# Nanobody substitutions at the surface of a rhodanese domain

The target is a rhodanese domain-containing protein from a Gammaproteobacteria bacterium. The surface covered by the nanobody includes a strand near the N terminus, the helix that follows it, and an adjoining loop and strand from later in the chain.

Target sequence: MNFSRISVLEARLLLETSGGERAQIADIRDELAYNDAHIENAVNVNNNNLQDFIDNADVEAPVLIYCYHGNLSQGAAAFLAEQGFKHAYSLDGGYEAWKNF

Starting nanobody: EVQLVESGGGVVQPGGSLRLSCAASGFTYKINAMYWYRQAAGIERELIANIFNDGLTLYVDSVKGRFTISRDNSENTMYLQMNSLRAEDTGLYYCAAREQSGDVIYYYWGQGTLVTVSS

Predicted starting complex, target first:
């Protein structure tokens, strides 16, 4: 398993750096939740566009994956790490924790 | 038993440098992240820098460009190089580590090493 769990504070620091400008953000919640509100520059990733997301990604740059509460995103982060992503992170607390930070 | 031992604290003048070390021992599983926190008098402990086992480092703005975190995984030792020290850097510096084994996560803390920036 080559992914890490990351706190909201750590994630905000990640996105604020120069590396953060290259950080790739995957929102794996349903489309209605994503359209209502999401982390700036996040892509809504599902089974229909997963391969396109991977094909267009930079595996050397960080990828932050989040869901509602941080449970499902751990499996997604592990999967992306297996696909070659060197810096895969699951957001602890998910979007709910992010929005309340 | 798991131990995190900080060293390298001391008294320095503003503009000076210190290098802190955190020696980790007794872990059964992989350490997936290590952290430096600091605590100034009268406030809560704050994260200042961390390093993941994949090599990624993160810094808060107040230390970015002045502090460098590094890690020697073969010795389970983490370092904090602190340059251009300021009075507001005074505080107790704690090492912390996150160990993960499957579903179970363990956090460990050192006892701290004191850094005083004063003329």
């Amino acid at each position: 398993m080559n992914f890490s769990r990351i706190s909201v504070l750590e994630a905000r620091l990640l996105l604020e750096t120069s590396g953060g400008e290259r950080a790739q953000i995957a929102d794996i919640r349903d489309e209605l939740a994503y359209n209502d509100a999401h982390i700036e520059n996040a892509v809504n990733v599902n089974n229909n566009n997963l391969q396109d997301f991977i094909d267009n990604a930079d595996v050397e740059a960080p990828v932050l994956i989040y869901c509602y509460h941080g449970n499902l995103s751990q499996g997604a982060a592990a999967f992306l790490a297996e696909q070659g992503f060197k810096h895969a992170y699951s957001l602890d607390g998910g979007y709910e924790a992010w929005k309340n930070f | 038993e798991v131990q995190l031992v900080e060293s390298g604290g001391g008294v320095v003048q503003p503009g000076g440098s210190l290098r802190l070390s955190c020696a980790a021992s007794g872990f059964t599983y992989k350490i997936n992240a290590m952290y430096w926190y600091r605590q100034a008098a009268g406030i809560e402990r704050e994260l200042i820098a961390n390093i993941f086992n994949d090599g990624l480092t993160l810094y808060v703005d107040s230390v970015k460009g002045r502090f460098t975190i590094s890690r020697d995984n073969s010795e389970n030792t983490m370092y904090l190089q602190m340059n251009s020290l300021r009075a507001e850097d005074t505080g107790l510096y704690y090492c912390a580590a996150r160990e993960q084994s499957g579903d179970v996560i363990y956090y460990y803390w050192g006892q701290g090493t004191l850094v005083t920036v004063s003329s």

Numbering runs sequentially along each chain, without an antibody scheme. On the target helix, Glu10 meets binder Tyr35, Asn50, Phe52 and Leu58. Nearby, target His87 and Tyr89 face CDR2, while target Arg5 lies against CDR3.

All structures here are computed, and each change in binding is a model's assessment of the predicted interface, with nothing measured. Each mutant is made from, and compared with, the best design so far, called the reference.

## 1. N32Y

Following N32Y, predicted affinity is about maintained. In CDR1, Asn32 only grazes target Ser4, whereas the longer tyrosine hydrogen-bonds to target Asn2. A close approach of like charges between binder Arg98 and target Arg5 also disappears, but there is no net benefit, and Asn32 stays.

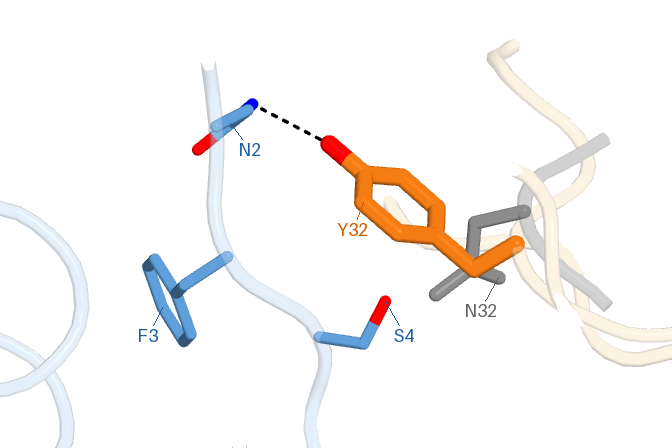
N32Y near target Asn2, Phe3 and Ser4, with the old side chain gray, the new one orange and target residues blue. Dashes in these pictures mark polar contacts in a single prediction; some don't hold up in repeat predictions, and the text doesn't count them.

## 2. D54S

Carrying D54S, the binder is expected to attach less firmly. Asp54 in CDR2 hydrogen-bonds to target His87 and Tyr89 and rests against the histidine. Serine is shorter and uncharged, so it may fail to bridge them, although the mutant cannot be placed reliably.

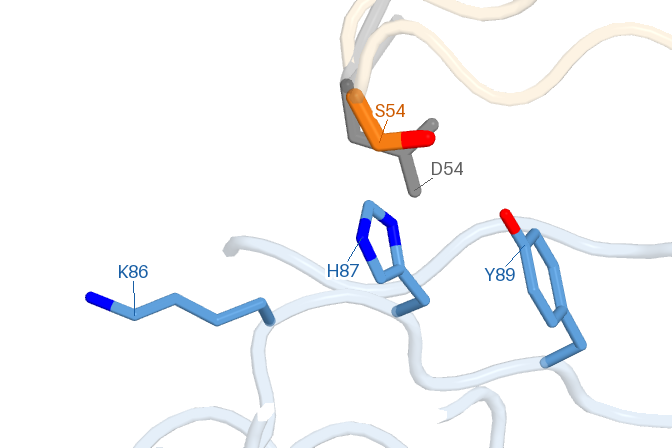
D54S laid onto the reference pose, beside target Lys86, His87 and Tyr89.

## 3. L56F

With L56F, the modelled complex appears about as stable as the reference. Leu56 in CDR2 lies against target Tyr89; phenylalanine instead reaches Leu14, Ser18, Pro62 and His87. The larger ring seems to trade one packing arrangement for an equivalent one, and is not kept.

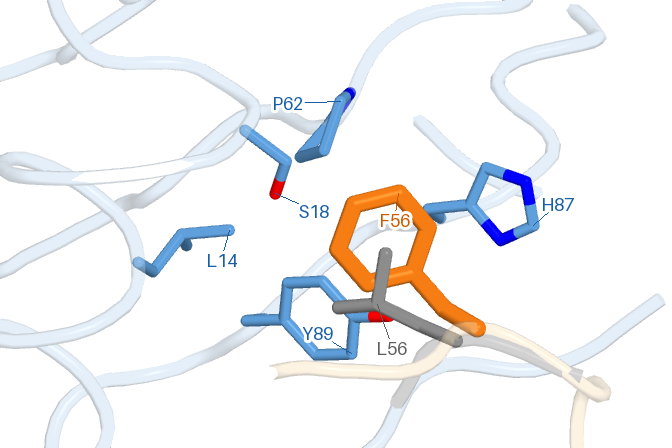
L56F among target Leu14, Ser18, Pro62, His87 and Tyr89.

## 4. D54T

With D54T, the binder is predicted to hold the target less firmly. No dependable pose emerges. Like serine, threonine offers a hydroxyl in place of a carboxylate, apparently a poor exchange opposite target His87 and Tyr89.

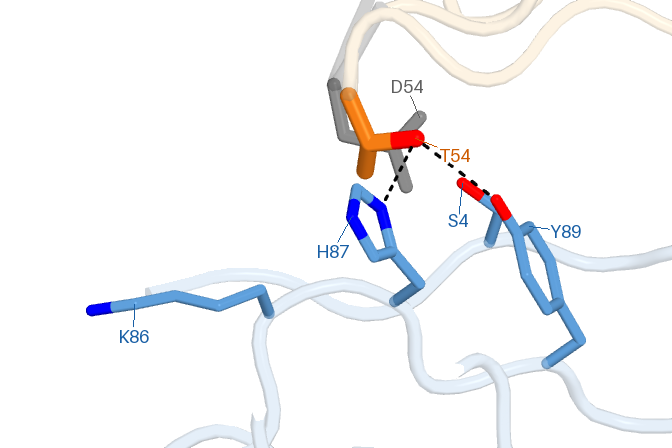
D54T with target Ser4, Lys86, His87 and Tyr89.

## 5. D103S

Following D103S, computed affinity increases. Asp103 in CDR3 has no consistent partner, while Ser103 hydrogen-bonds through its backbone to target Arg5. Because the bond uses the main chain, the small neutral residue probably helps by letting the loop settle against the target. This mutant becomes the reference.

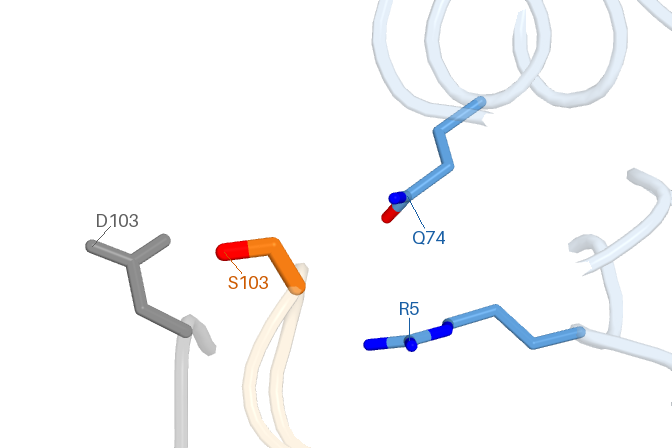
D103S beside target Arg5 and Gln74.

## 6. N53S

Carrying N53S, the binder is expected to attach with about equal firmness. Asn53 in CDR2 brushes target Ser4, and serine makes no lasting contact. Elsewhere, binder Arg98 loses both its charge opposition with target Arg5 and a salt bridge to target Asp92, effects that may cancel. Asn53 stays.

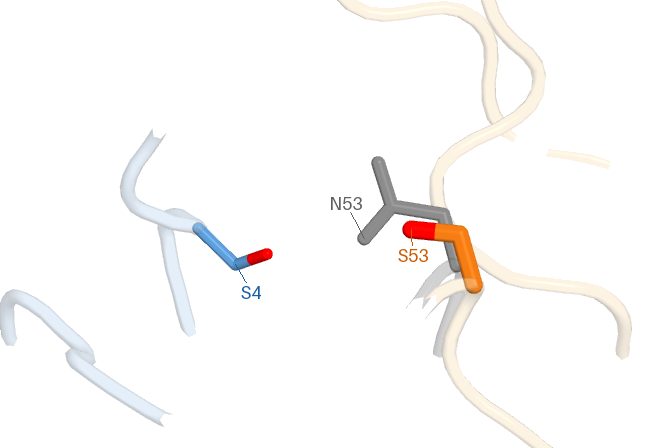
N53S near target Ser4.

## 7. R98S

With R98S, the predicted complex appears about as stable as the reference. Arg98 in CDR3 lies against target Arg5, bonds to its backbone and pairs with target Asp92, but also brings positive charges together. Serine gives all this up.

Binder Lys30 and Asn32 gain hydrogen bonds to the backbone of target Phe3 and Arg5, respectively, while binder Tyr35 leaves Glu10 and Phe52 leaves Ser4. Gains and losses seem to balance, and the reference is unchanged.

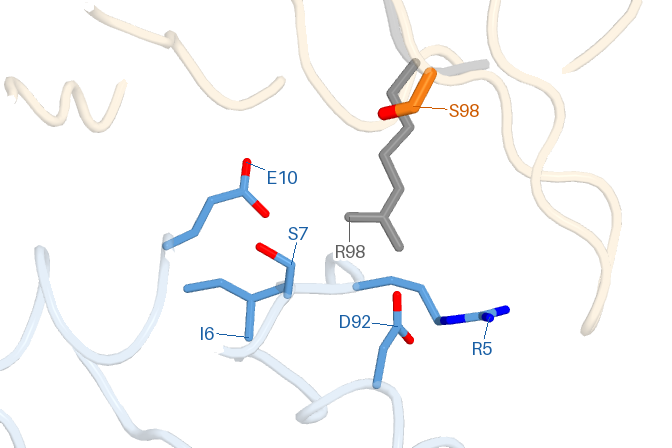
R98S with target Arg5, Ile6, Ser7, Glu10 and Asp92.

## 8. V104Y

With V104Y, the modelled binder holds the target about as firmly. Both valine and tyrosine at this CDR3 position merely skim target Arg5. The added ring finds no substantial surface to cover, and Val104 remains.

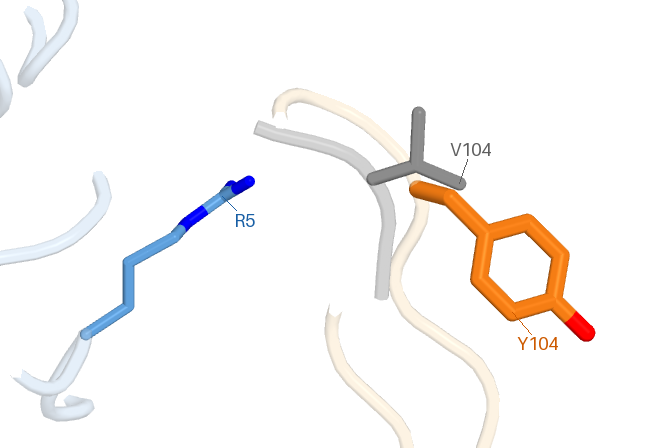
V104Y near target Arg5.

## 9. L56Y

Following L56Y, predicted affinity is roughly maintained. In the current reference, Leu56 touches target Leu14 and Tyr89. Tyrosine keeps Leu14 and exchanges Tyr89 for Pro62 and His87, while binder Phe52 loses target Ser4. As with phenylalanine, wider reach brings no advantage, and the substitution is set aside.

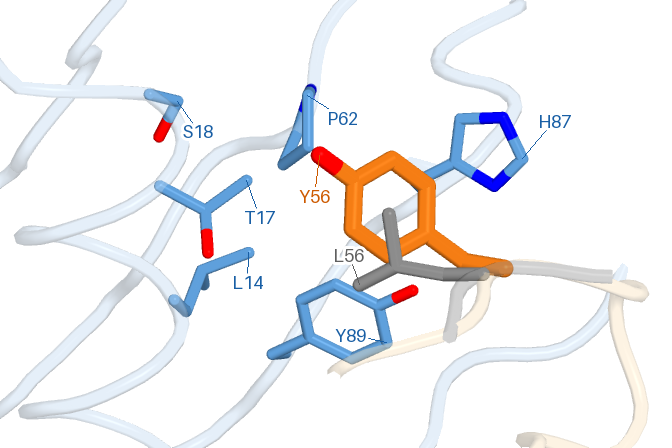
L56Y among target Leu14, Thr17, Ser18, Pro62, His87 and Tyr89.

## 10. K30P

Carrying K30P, the binder is expected to attach with similar firmness. Lys30 in CDR1 has only a glancing contact with target Asn2, and proline has no steady one. This peripheral position seems to tolerate both a lost charge and a constrained backbone. Lys30 is retained.

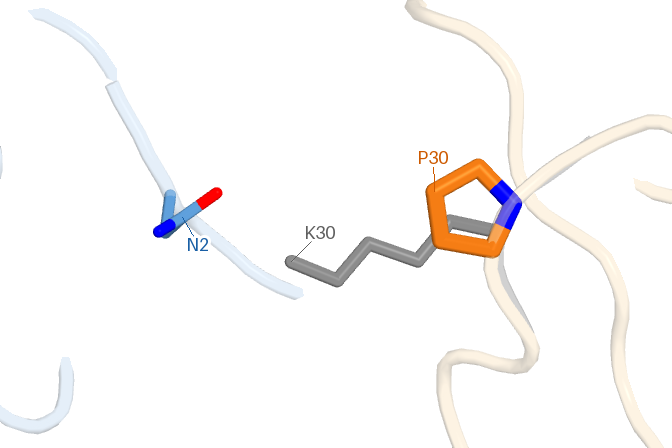
K30P near target Asn2.

## 11. L56I

With L56I, the computed complex appears more stable than the reference. Isoleucine keeps target Tyr89 and trades Leu14 for His87, while binder framework Lys64 gains a salt bridge to target Glu16. Branching closer to the backbone may seat CDR2 in a way that leucine and the aromatic rings do not. L56I is carried forward with D103S.

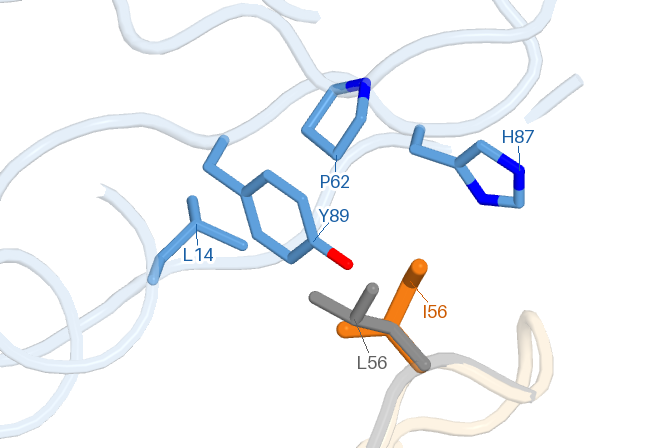
L56I among target Leu14, Pro62, His87 and Tyr89.

## 12. L58K

With L58K, the binder is predicted to hold the target far less firmly. Leu58 in CDR2 nestles against Glu10, Leu13 and Leu14 of the target helix. The mutant has no trustworthy pose, but burying a charge beside those leucines plausibly costs more than any attraction to Glu10 repays.

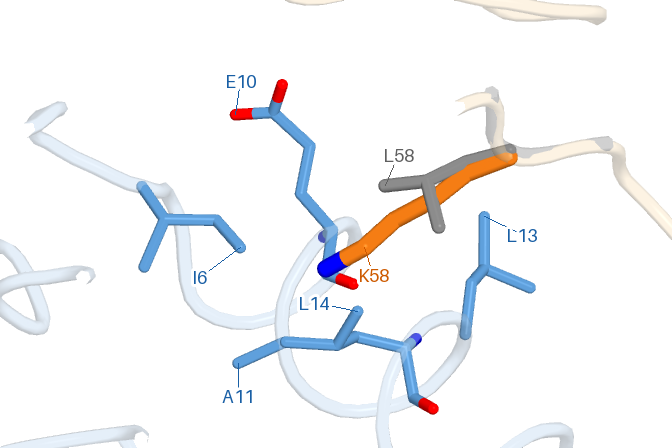
L58K laid onto the reference pose, with target Ile6, Glu10, Ala11, Leu13 and Leu14.

## 13. N50H

Following N50H, computed affinity decreases sharply. Asn50 in CDR2 hydrogen-bonds to target Glu10, which other binder residues also surround. A histidine ring may be too bulky to reproduce the amide's geometry there, though the mutant's placement is too uncertain to confirm this.

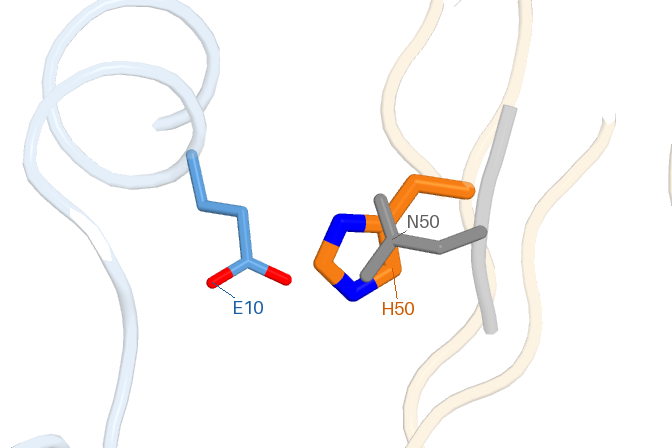
N50H beside target Glu10.

## 14. R98K

Carrying R98K, the binder is expected to attach much more firmly. Lysine preserves the hydrogen bond to the backbone of target Arg5 without the close approach of positive charges. It gives up packing against Arg5 and the salt bridge to target Asp92, and binder Ile56 loses target Tyr89.

Keeping the bond while easing repulsion could explain why lysine helps where serine, which loses both, does not. Yet N53S also relieved that repulsion without benefit, so the contacts explain this large gain only partly. R98K joins the reference.

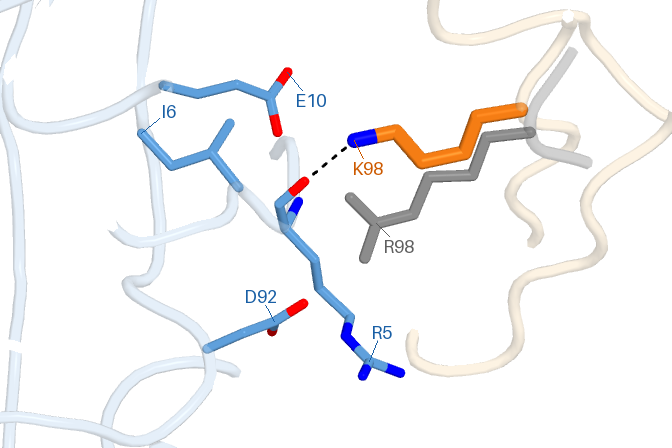
R98K with target Arg5, Ile6, Glu10 and Asp92.

## 15. L58I

With L58I, the modelled complex appears less stable than the reference. Isoleucine still touches target Glu10 and Leu13 but no longer reaches Leu14. Together with L58K, this suggests that the helix calls for leucine's shape as well as its hydrophobicity. The exchange that helps at position 56 thus hurts at 58.

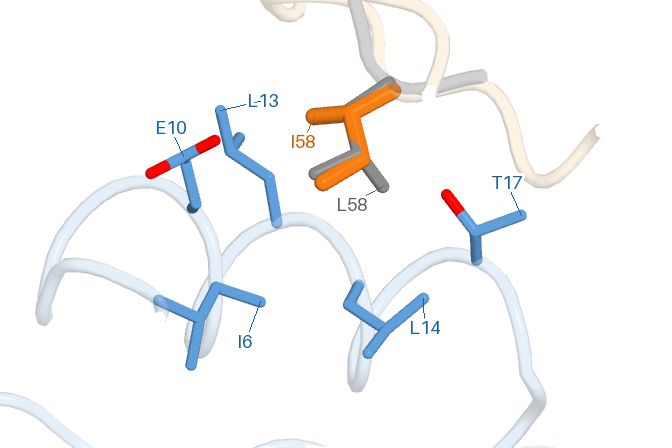
L58I with target Ile6, Glu10, Leu13, Leu14 and Thr17.

## 16. D54A

With D54A, the binder is predicted to hold the target far less firmly. Alanine loses the hydrogen bonds to target His87 and Tyr89 and scarcely reaches the histidine. Binder Phe52 also loses target Ser4, and a new salt bridge from binder Lys98 to target Glu10 does not compensate. Alanine, serine and threonine all point to the carboxylate's importance.

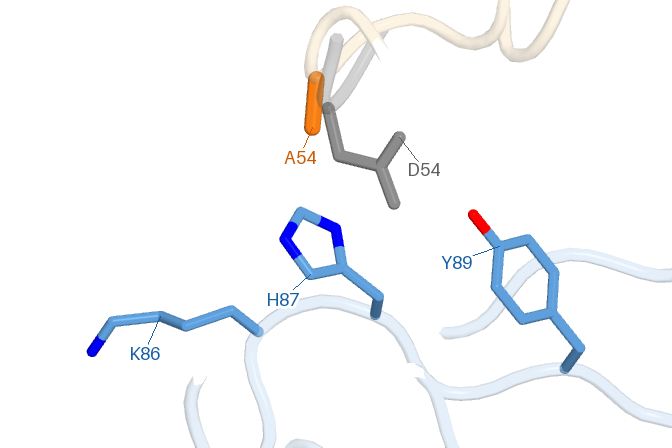
D54A beside target Lys86, His87 and Tyr89.

## 17. N50K

Following N50K, predicted affinity falls steeply. Lysine might seem a natural partner for target Glu10, but no reliable pose results. As with histidine, a larger side chain probably cannot fit where asparagine makes its hydrogen bond, even with a complementary charge.

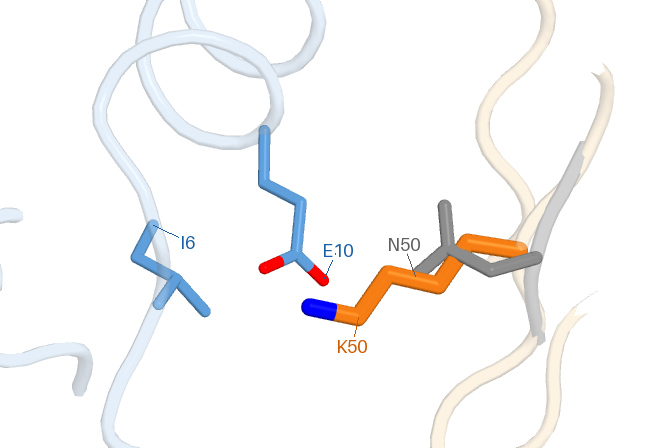
N50K laid onto the reference pose, near target Ile6 and Glu10.

## 18. N32Q

Carrying N32Q, the binder is expected to attach less firmly. Both amides hydrogen-bond to target Ser4, so the contacts do not explain the loss. Size alone is also doubtful, since tyrosine is tolerated here in the starting design. Asn32 stays.

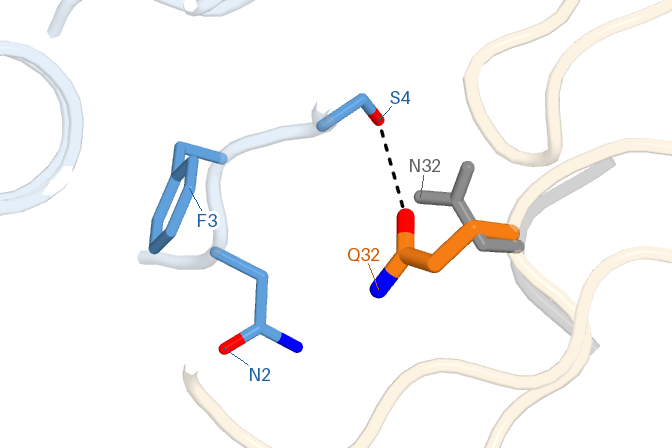
N32Q near target Asn2, Phe3 and Ser4.

## What this target wants from a binder

The best design combines L56I, R98K and D103S. Its predicted binding is far better than that of the start, and its interface is modelled with confidence.

Final nanobody: EVQLVESGGGVVQPGGSLRLSCAASGFTYKINAMYWYRQAAGIERELIANIFNDGITLYVDSVKGRFTISRDNSENTMYLQMNSLRAEDTGLYYCAAKEQSGSVIYYYWGQGTLVTVSS

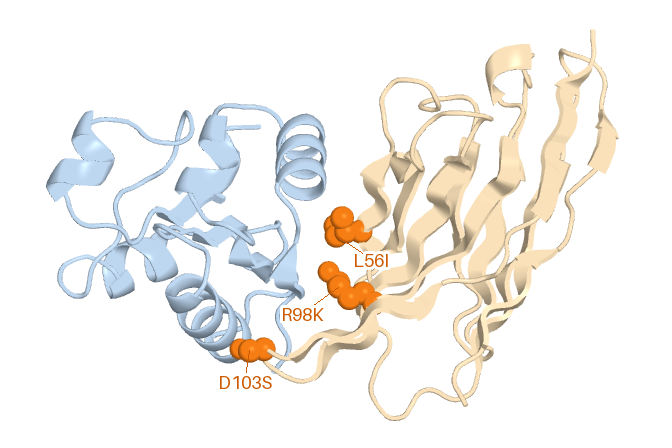
The final complex, with the target pale blue, the binder pale orange and the side chains that differ from the start as orange spheres.

Against the target helix, the predictions favor compact Asn50 hydrogen-bonding to Glu10, alongside Tyr35, and Leu58 covering Leu13 and Leu14. Opposite target His87 and Tyr89, they favor the carboxylate of Asp54, with branched Ile56 and aromatic Phe52 packing nearby. Along the target's first strand, they favor Lys98 bonding to the backbone of Arg5, and a small Ser103 that meets target Arg5 and Gln74.

The predictions argue against enlarging binder position 50, removing the carboxylate at 54, adding a positive charge or moving the branch at 58, and placing glutamine at 32. Aromatic rings at 32, 56 or 104 bring no computed gain: this surface appears to reward well-placed hydrogen bonds and closely matched shapes more than extra bulk.